# Fitting a nanobody to a charged helical surface

How do you cover a small greasy patch when it is surrounded by charge? That is the problem posed by this site on a carrier domain-containing protein from Methylococcaceae. Its helices and adjoining loops set isoleucine, leucine and proline among glutamates, lysines and arginine, and a binder has to accommodate both kinds of chemistry.

Target sequence: MTKQQLLRELEILAKAAPGSFDENTRIEGLEGWDSLKTMEFRLLVEEELGRDLDGLKVERARTISDLTILVEDLLEADHP

Starting nanobody (VHH): EVQLVESGGGLVQAGGSLRLSCVASGIDVSTRSMAWYRQPPGNERDWVATIIRRIIDYADSVKGRFTVSRDNAKNTLYLQMNSLEPEDTATYYCWDARSEIWGQGTLVTVSS

This is the structural model for those sequences.
């Protein structure tokens, strides 16, 4: 899984347009982001990357980068 | 390798119903975060509905009229559209977030 693929998963979780997120995008401004979406993100990460994320860290994230940094070491390089 | 093929579009009168299908290959729809979008003539693609495992969300404009479902045995995502209105006229696309693959689209025309 690449960082670009992870961003696409976060966009669909938040009901955002494909390609609309960057690392500075704020989570608090996302209408579609709630506690069910944080649980789904944790399940996605466990299934695809094999990491059991701390639920509190996911709940406290303020920006998209706060989520991606939790798994940055597990991400593959982006490619076309 | 990944392909999404939409079908089921057509001409329907206002108040009518259609069921769209998105047949997938190269992915397993039961495990994927997928969505339906639509592109009205001359406009950009708009989000319609999302299915993520068991979470299903709808745009306010279609809530209560449209229903997303899966048939995992057929590897197919469905969009049941009821109470269709002329503003629902668009090309409908399914989308797989992980692969970033779109289908070719299926045209729905709702006449008044």

Numbering runs sequentially along each chain, without an antibody scheme. All structures and outcomes here are computed, and none has been confirmed by experiment. Each mutant is compared with the parent, the best design up to that point.

## 1. p.Arg53Met

The binder is changed by p.Arg53Met, and the predicted consequence is impaired binding. In the parent, Arg53 of CDR2 forms salt bridges with the target's Glu40 and Glu47. Methionine has much of the length but no charge, so it presumably leaves these carboxylates without a partner. The mutant has no reliable pose to confirm this.

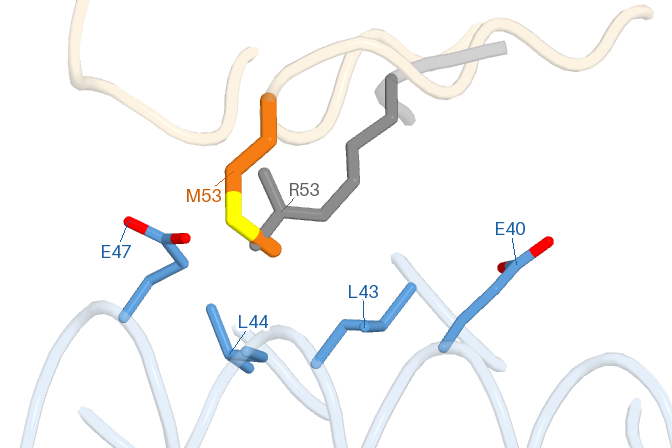
p.Arg53Met near target Glu40 and Glu47, with the old side chain gray, the new one orange and target residues blue. The close-ups each come from a single predicted structure, whose polar contacts are dashed; some don't hold up in repeat predictions, and the text doesn't count them.

## 2. p.Arg98Lys

The p.Arg98Lys mutant's predicted affinity decreases. Arg98, in CDR3, rests against the target's Met1 and pairs with its Glu9 and Glu48. Lysine keeps the charge but is shorter and lacks the broad guanidinium group. That may matter in this parent, although the mutant's placement is too uncertain to say.

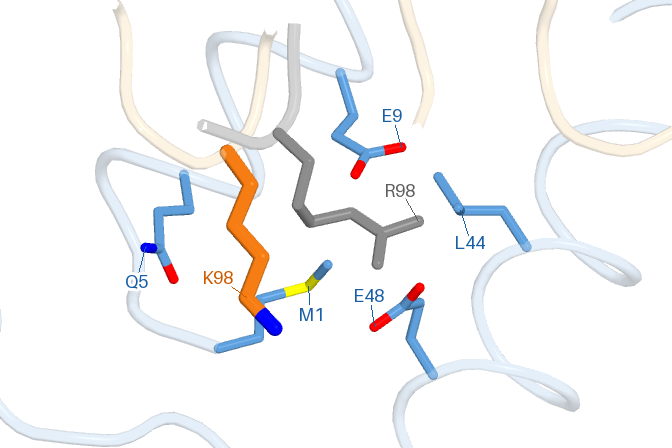
p.Arg98Lys beside target Met1, Glu9 and Glu48.

## 3. p.Ser33Ala and p.Ala35Ser

If p.Ser33Ala and p.Ala35Ser are made together, the binder is expected to bind worse. Both CDR1 residues touch the target's Ile12, and Ser33 also hydrogen-bonds to its Glu9. The swap removes a hydroxyl from beside a carboxylate and puts one beside a hydrocarbon. Either could be costly, and no dependable pose emerges.

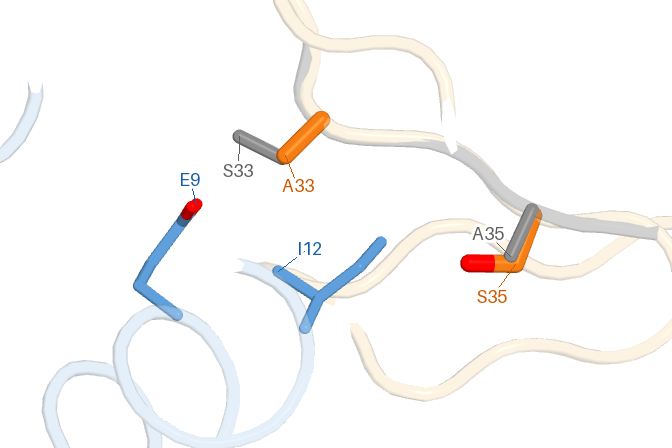
p.Ser33Ala and p.Ala35Ser overlaid on the parent's pose, with target Glu9 and Ile12.

## 4. p.Trp95Asp

With p.Trp95Asp, the model indicates a probably worse binder. Trp95 of CDR3 joins framework residues Tyr37 and Trp102 around the target's Pro18. Aromatic rings suit proline's nonpolar ring, and a small carboxylate is likely a poor substitute. Where the aspartate would sit is unresolved.

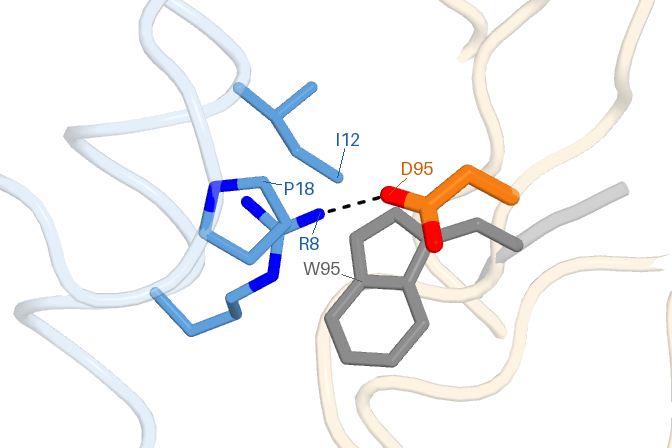
p.Trp95Asp with target Arg8, Ile12 and Pro18.

## 5. p.Ile55Val and p.Glu100Pro

There is reason to expect that p.Ile55Val with p.Glu100Pro makes binding neither stronger nor weaker, and the parent stays. Ile55 of CDR2 lies against the target's Leu36, Lys37 and Glu40, while Glu100 of CDR3 hydrogen-bonds to its Gln4 and pairs with its Arg8. Valine is conservative, but proline can make neither polar interaction. Those bonds may be dispensable, or the changes may offset each other; without a trustworthy pose, we cannot tell.

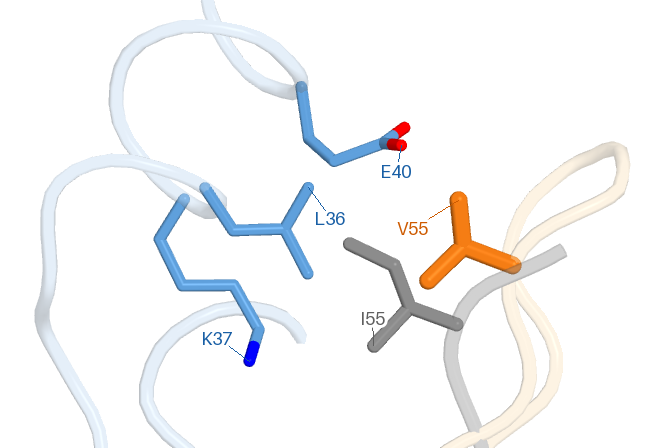
p.Ile55Val beside target Leu36, Lys37 and Glu40.

## 6. p.Ser33Glu and p.Ile55Phe

The binder receives p.Ser33Glu and p.Ile55Phe, and the computed result is impaired binding. Glutamate puts a negative charge where serine bonded to the target's Glu9, and phenylalanine brings a bulky ring to the surface at target Leu36 and Lys37. Repulsion and crowding are both plausible, but the mutant is not convincingly docked and neither change is isolated.

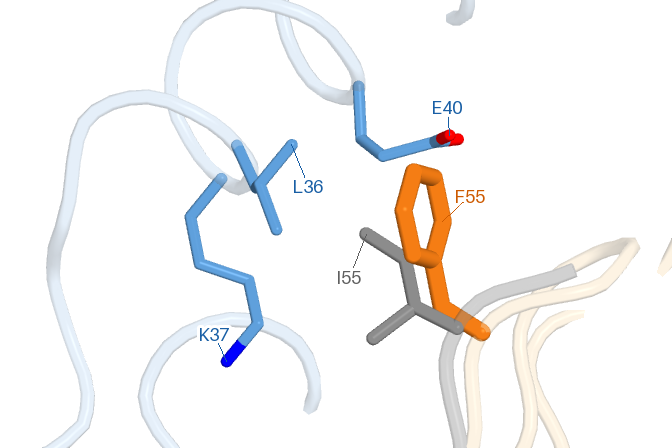
p.Ile55Phe overlaid on the parent's pose, with target Leu36, Lys37 and Glu40.

## 7. p.Ala97Val

For p.Ala97Val, modelled affinity falls. Ala97 of CDR3 fits against the target's Arg8 and Ile12, a helical turn apart. Valine's two extra methyl groups may be more than this space can take, an inference drawn from the parent because the mutant's geometry is uncertain.

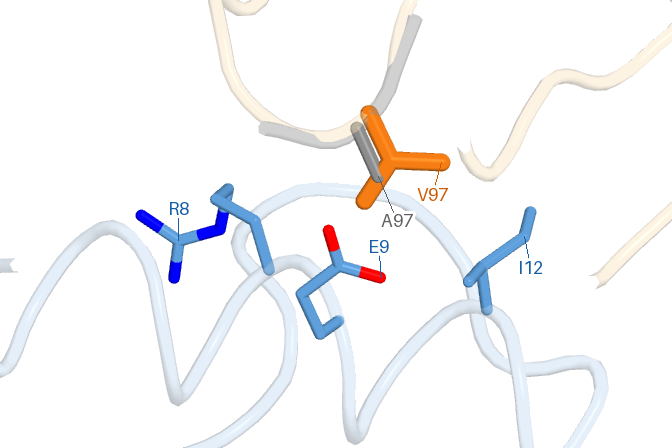
p.Ala97Val with target Arg8, Glu9 and Ile12.

## 8. p.Ile55Pro

Given p.Ile55Pro, the nanobody is predicted to bind worse. Proline shortens the reach toward the target's Leu36, Lys37 and Glu40, removes a backbone NH and constrains CDR2. Lost packing or a distorted loop could be responsible; no firm pose distinguishes them.

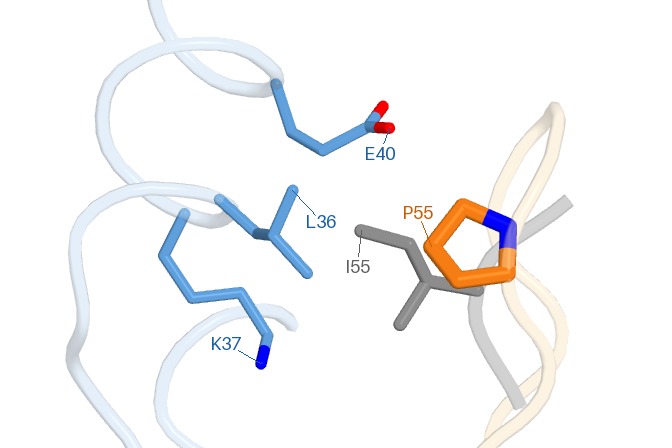
p.Ile55Pro near target Leu36, Lys37 and Glu40.

## 9. p.Ser33Thr

The prediction for p.Ser33Thr is that it probably binds worse. Threonine retains the hydroxyl that serine offers the target's Glu9, but adds a methyl group near its Ile12. The mutant cannot be placed with confidence, though the result suggests that a hydroxyl is not enough and that room is limited.

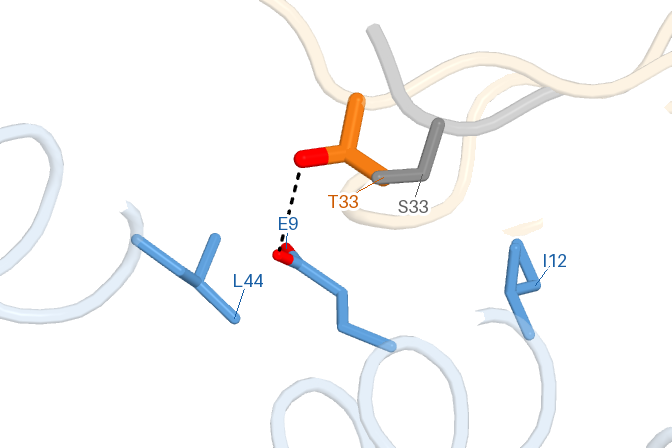
p.Ser33Thr with target Glu9, Ile12 and Leu44.

## 10. p.Asp57Tyr

We can expect p.Asp57Tyr to weaken binding. Asp57 of CDR2 touches the target's Lys15 and forms a salt bridge with its Lys37. Tyrosine is large and neutral, so the loss of a counter-charge for these lysines is a reasonable explanation, though the mutant's own contacts remain unknown.

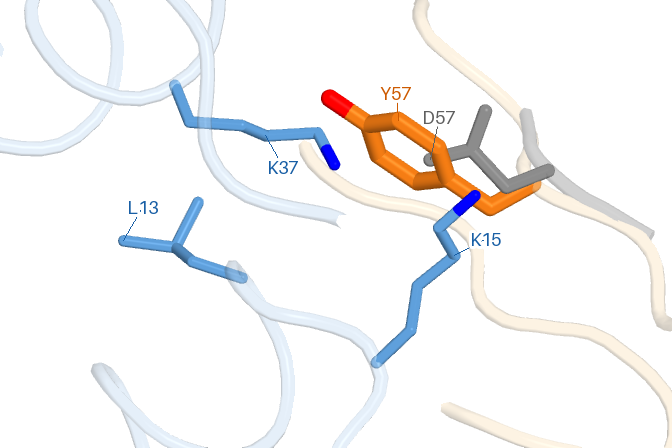
p.Asp57Tyr overlaid on the parent's pose, with target Leu13, Lys15 and Lys37.

## 11. p.Ile55Gln

The change is p.Ile55Gln, and what follows in the model is impaired binding. Although target Lys37 and Glu40 have charged tips, their stems offer nonpolar surface, as does Leu36. A flexible amide probably covers this less well than isoleucine. Again, there is no secure pose to inspect.

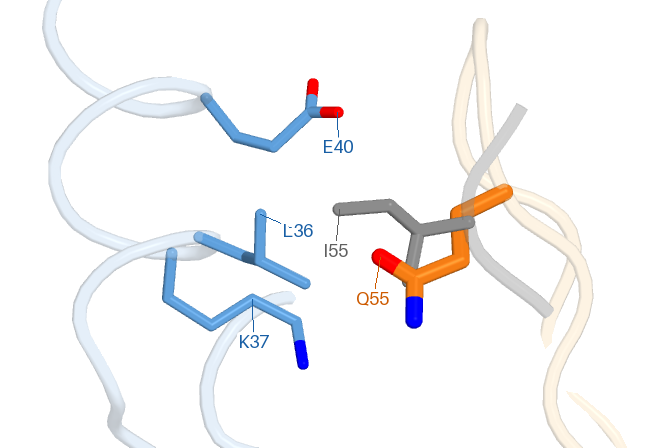
p.Ile55Gln beside target Leu36, Lys37 and Glu40.

## 12. p.Thr50Met

The p.Thr50Met mutant's predicted affinity increases greatly, and it becomes the parent. Thr50 of CDR2 touches only the target's Ile12, whereas methionine reaches both Ile12 and Leu13. A long, flexible, nonpolar side chain appears to fill out the hydrophobic center of the interface.

The surroundings adjust too. Framework Trp47 gains a hydrogen bond to the backbone of target Ile12, Ser33 shifts its packing from Ile12 to Glu9, and Arg53 settles against Glu47. Ile55 lets go of target Leu36 and Lys37.

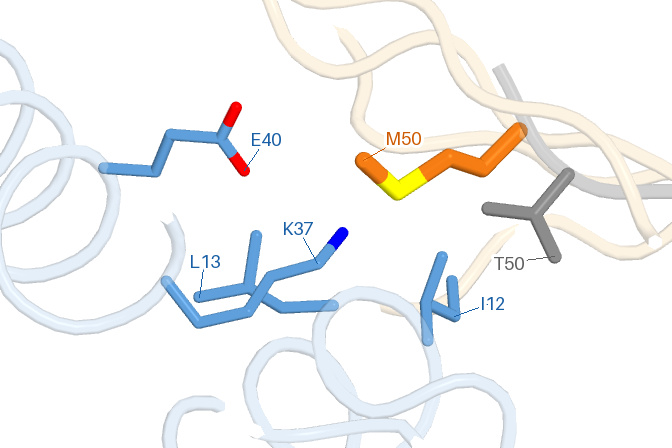
p.Thr50Met with target Ile12, Leu13, Lys37 and Glu40.

## 13. p.Ser33Gly and p.Ile55Tyr

If p.Ser33Gly and p.Ile55Tyr are added to the Met50 parent, binding is predicted to be far worse. Glycine gives up the hydrogen bond to the target's Glu9 and may loosen CDR1, while tyrosine puts a large ring where isoleucine meets its Glu40. No credible pose results, and the cost cannot be divided between the changes.

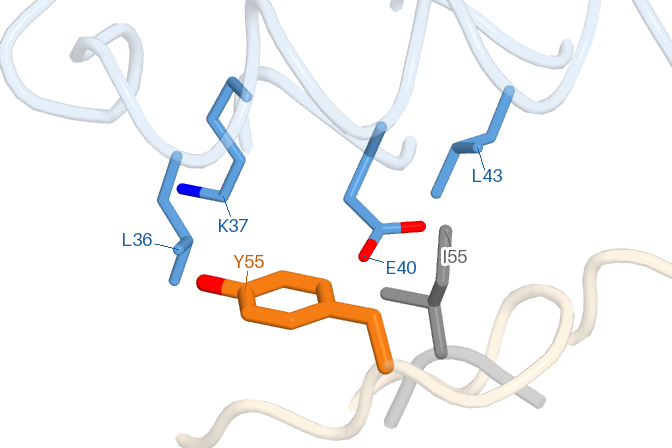
p.Ile55Tyr near target Leu36, Lys37, Glu40 and Leu43.

## 14. p.Arg32Ser

By computation, p.Arg32Ser is probably a better binder, and it is carried forward alongside Met50. Neither arginine nor serine at this CDR1 position has a persistent contact with the target. Elsewhere, Arg98 gains a salt bridge with target Glu9, while Trp95 and Ala97 lose touch with Ile12. The effect may be indirect, through loop shape or charge, but the contacts do not really explain it.

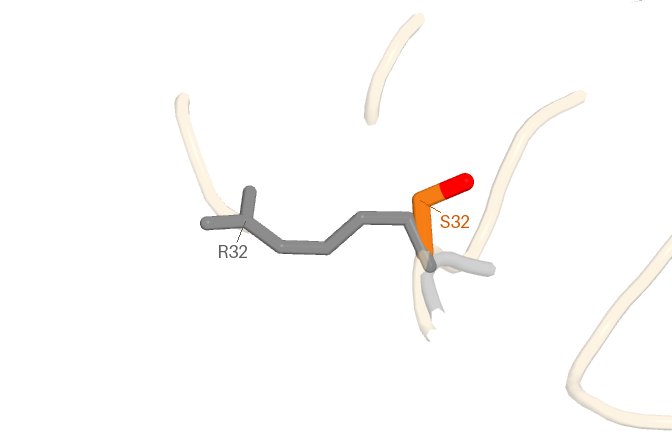
p.Arg32Ser, with no target residue close enough to be drawn.

## 15. p.Arg54Ser and p.Arg98Lys

Together, p.Arg54Ser and p.Arg98Lys are expected to strengthen binding, and both pass into the parent. In CDR2, Ser54 replaces arginine's salt bridge to the target's Glu47 with a hydrogen bond. Lys98 does what Arg98 did, lying against target Gln5 and pairing with Glu9 and Glu48. Arg53 now touches target Glu48 and Ile55 reaches Leu43 and Leu44, while Ile52 leaves Leu13.

The smaller serine may let CDR2 sit more snugly on that helix, but neither change can take sole credit. Since p.Arg98Lys alone was unfavorable in the starting design, its effect may depend on its surroundings, or Ser54 may outweigh it.

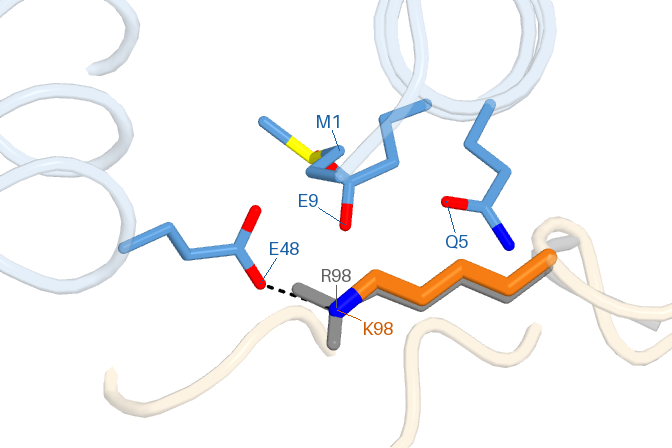
p.Arg98Lys with target Met1, Gln5, Glu9 and Glu48.

## 16. p.Met50Thr and p.Lys98Arg

The binder is changed by p.Met50Thr and p.Lys98Arg, restoring two starting residues, and the predicted consequence is severe impairment. Thr50 touches the target's Ile12 and hydrogen-bonds to its backbone, but no longer reaches Leu13. Trp47 loses its bond to that backbone, and Tyr58 loses a backbone hydrogen bond to target Lys15. New contacts from Ile55 to Leu13 and Ala97 to Ile12 evidently do not compensate.

Arg98 keeps both salt bridges and adds contact with target Met1 and Glu9. That, with mutant 12, points to the loss of methionine as the likelier cause, although the two changes are not separated here.

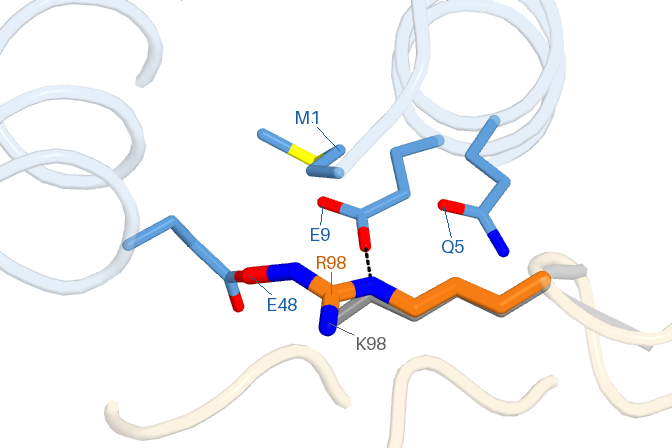
p.Lys98Arg with target Met1, Gln5, Glu9 and Glu48.

## The resulting design

Mutant 15 is the best overall, carrying p.Arg32Ser, p.Thr50Met, p.Arg54Ser and p.Arg98Lys. It is predicted to bind far better than the starting nanobody, and its interface is modelled with confidence.

Final sequence: EVQLVESGGGLVQAGGSLRLSCVASGIDVSTSSMAWYRQPPGNERDWVAMIIRSIIDYADSVKGRFTVSRDNAKNTLYLQMNSLEPEDTATYYCWDAKSEIWGQGTLVTVSS

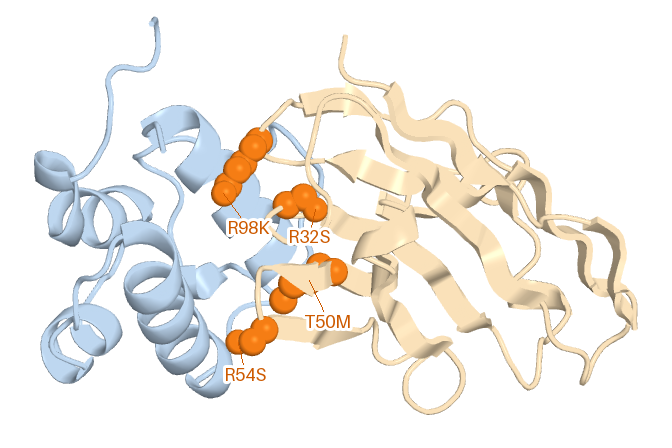
The final complex, with the target pale blue, the binder pale orange and side chains that differ from the start as orange spheres.

## What this target wants

The predictions favor nonpolar coverage of the target's Ile12 and Leu13, above all by methionine at binder position 50, supported by Ala35, Trp47 and Ile52. They also favor an aromatic setting for target Pro18, supplied by Tyr37, Trp95 and Trp102. A compact aliphatic residue suits binder position 55, which ends up against target Glu40, Leu43 and Leu44.

Around this core, the favored pattern is complementary charge. The binder's Arg53 and a basic residue at 98 serve the acidic cluster of target Glu9, Glu47 and Glu48, with Ser33 and Ser54 adding hydrogen bonds. Asp57 pairs with target Lys15 and Lys37, despite lying near Glu40. Glu100 meets target Gln4 and Arg8, though it may not be essential. More positive charge is not automatically better, since the preferred design has serine in place of arginine at 32 and 54.

The models argue against neutralizing binder positions 53 or 57, enlarging Ser33 or Ala97, replacing Trp95 with a small acid, or putting proline or glutamine at 55. Aromatics at 55 also look unpromising, although they appear only alongside changes at 33.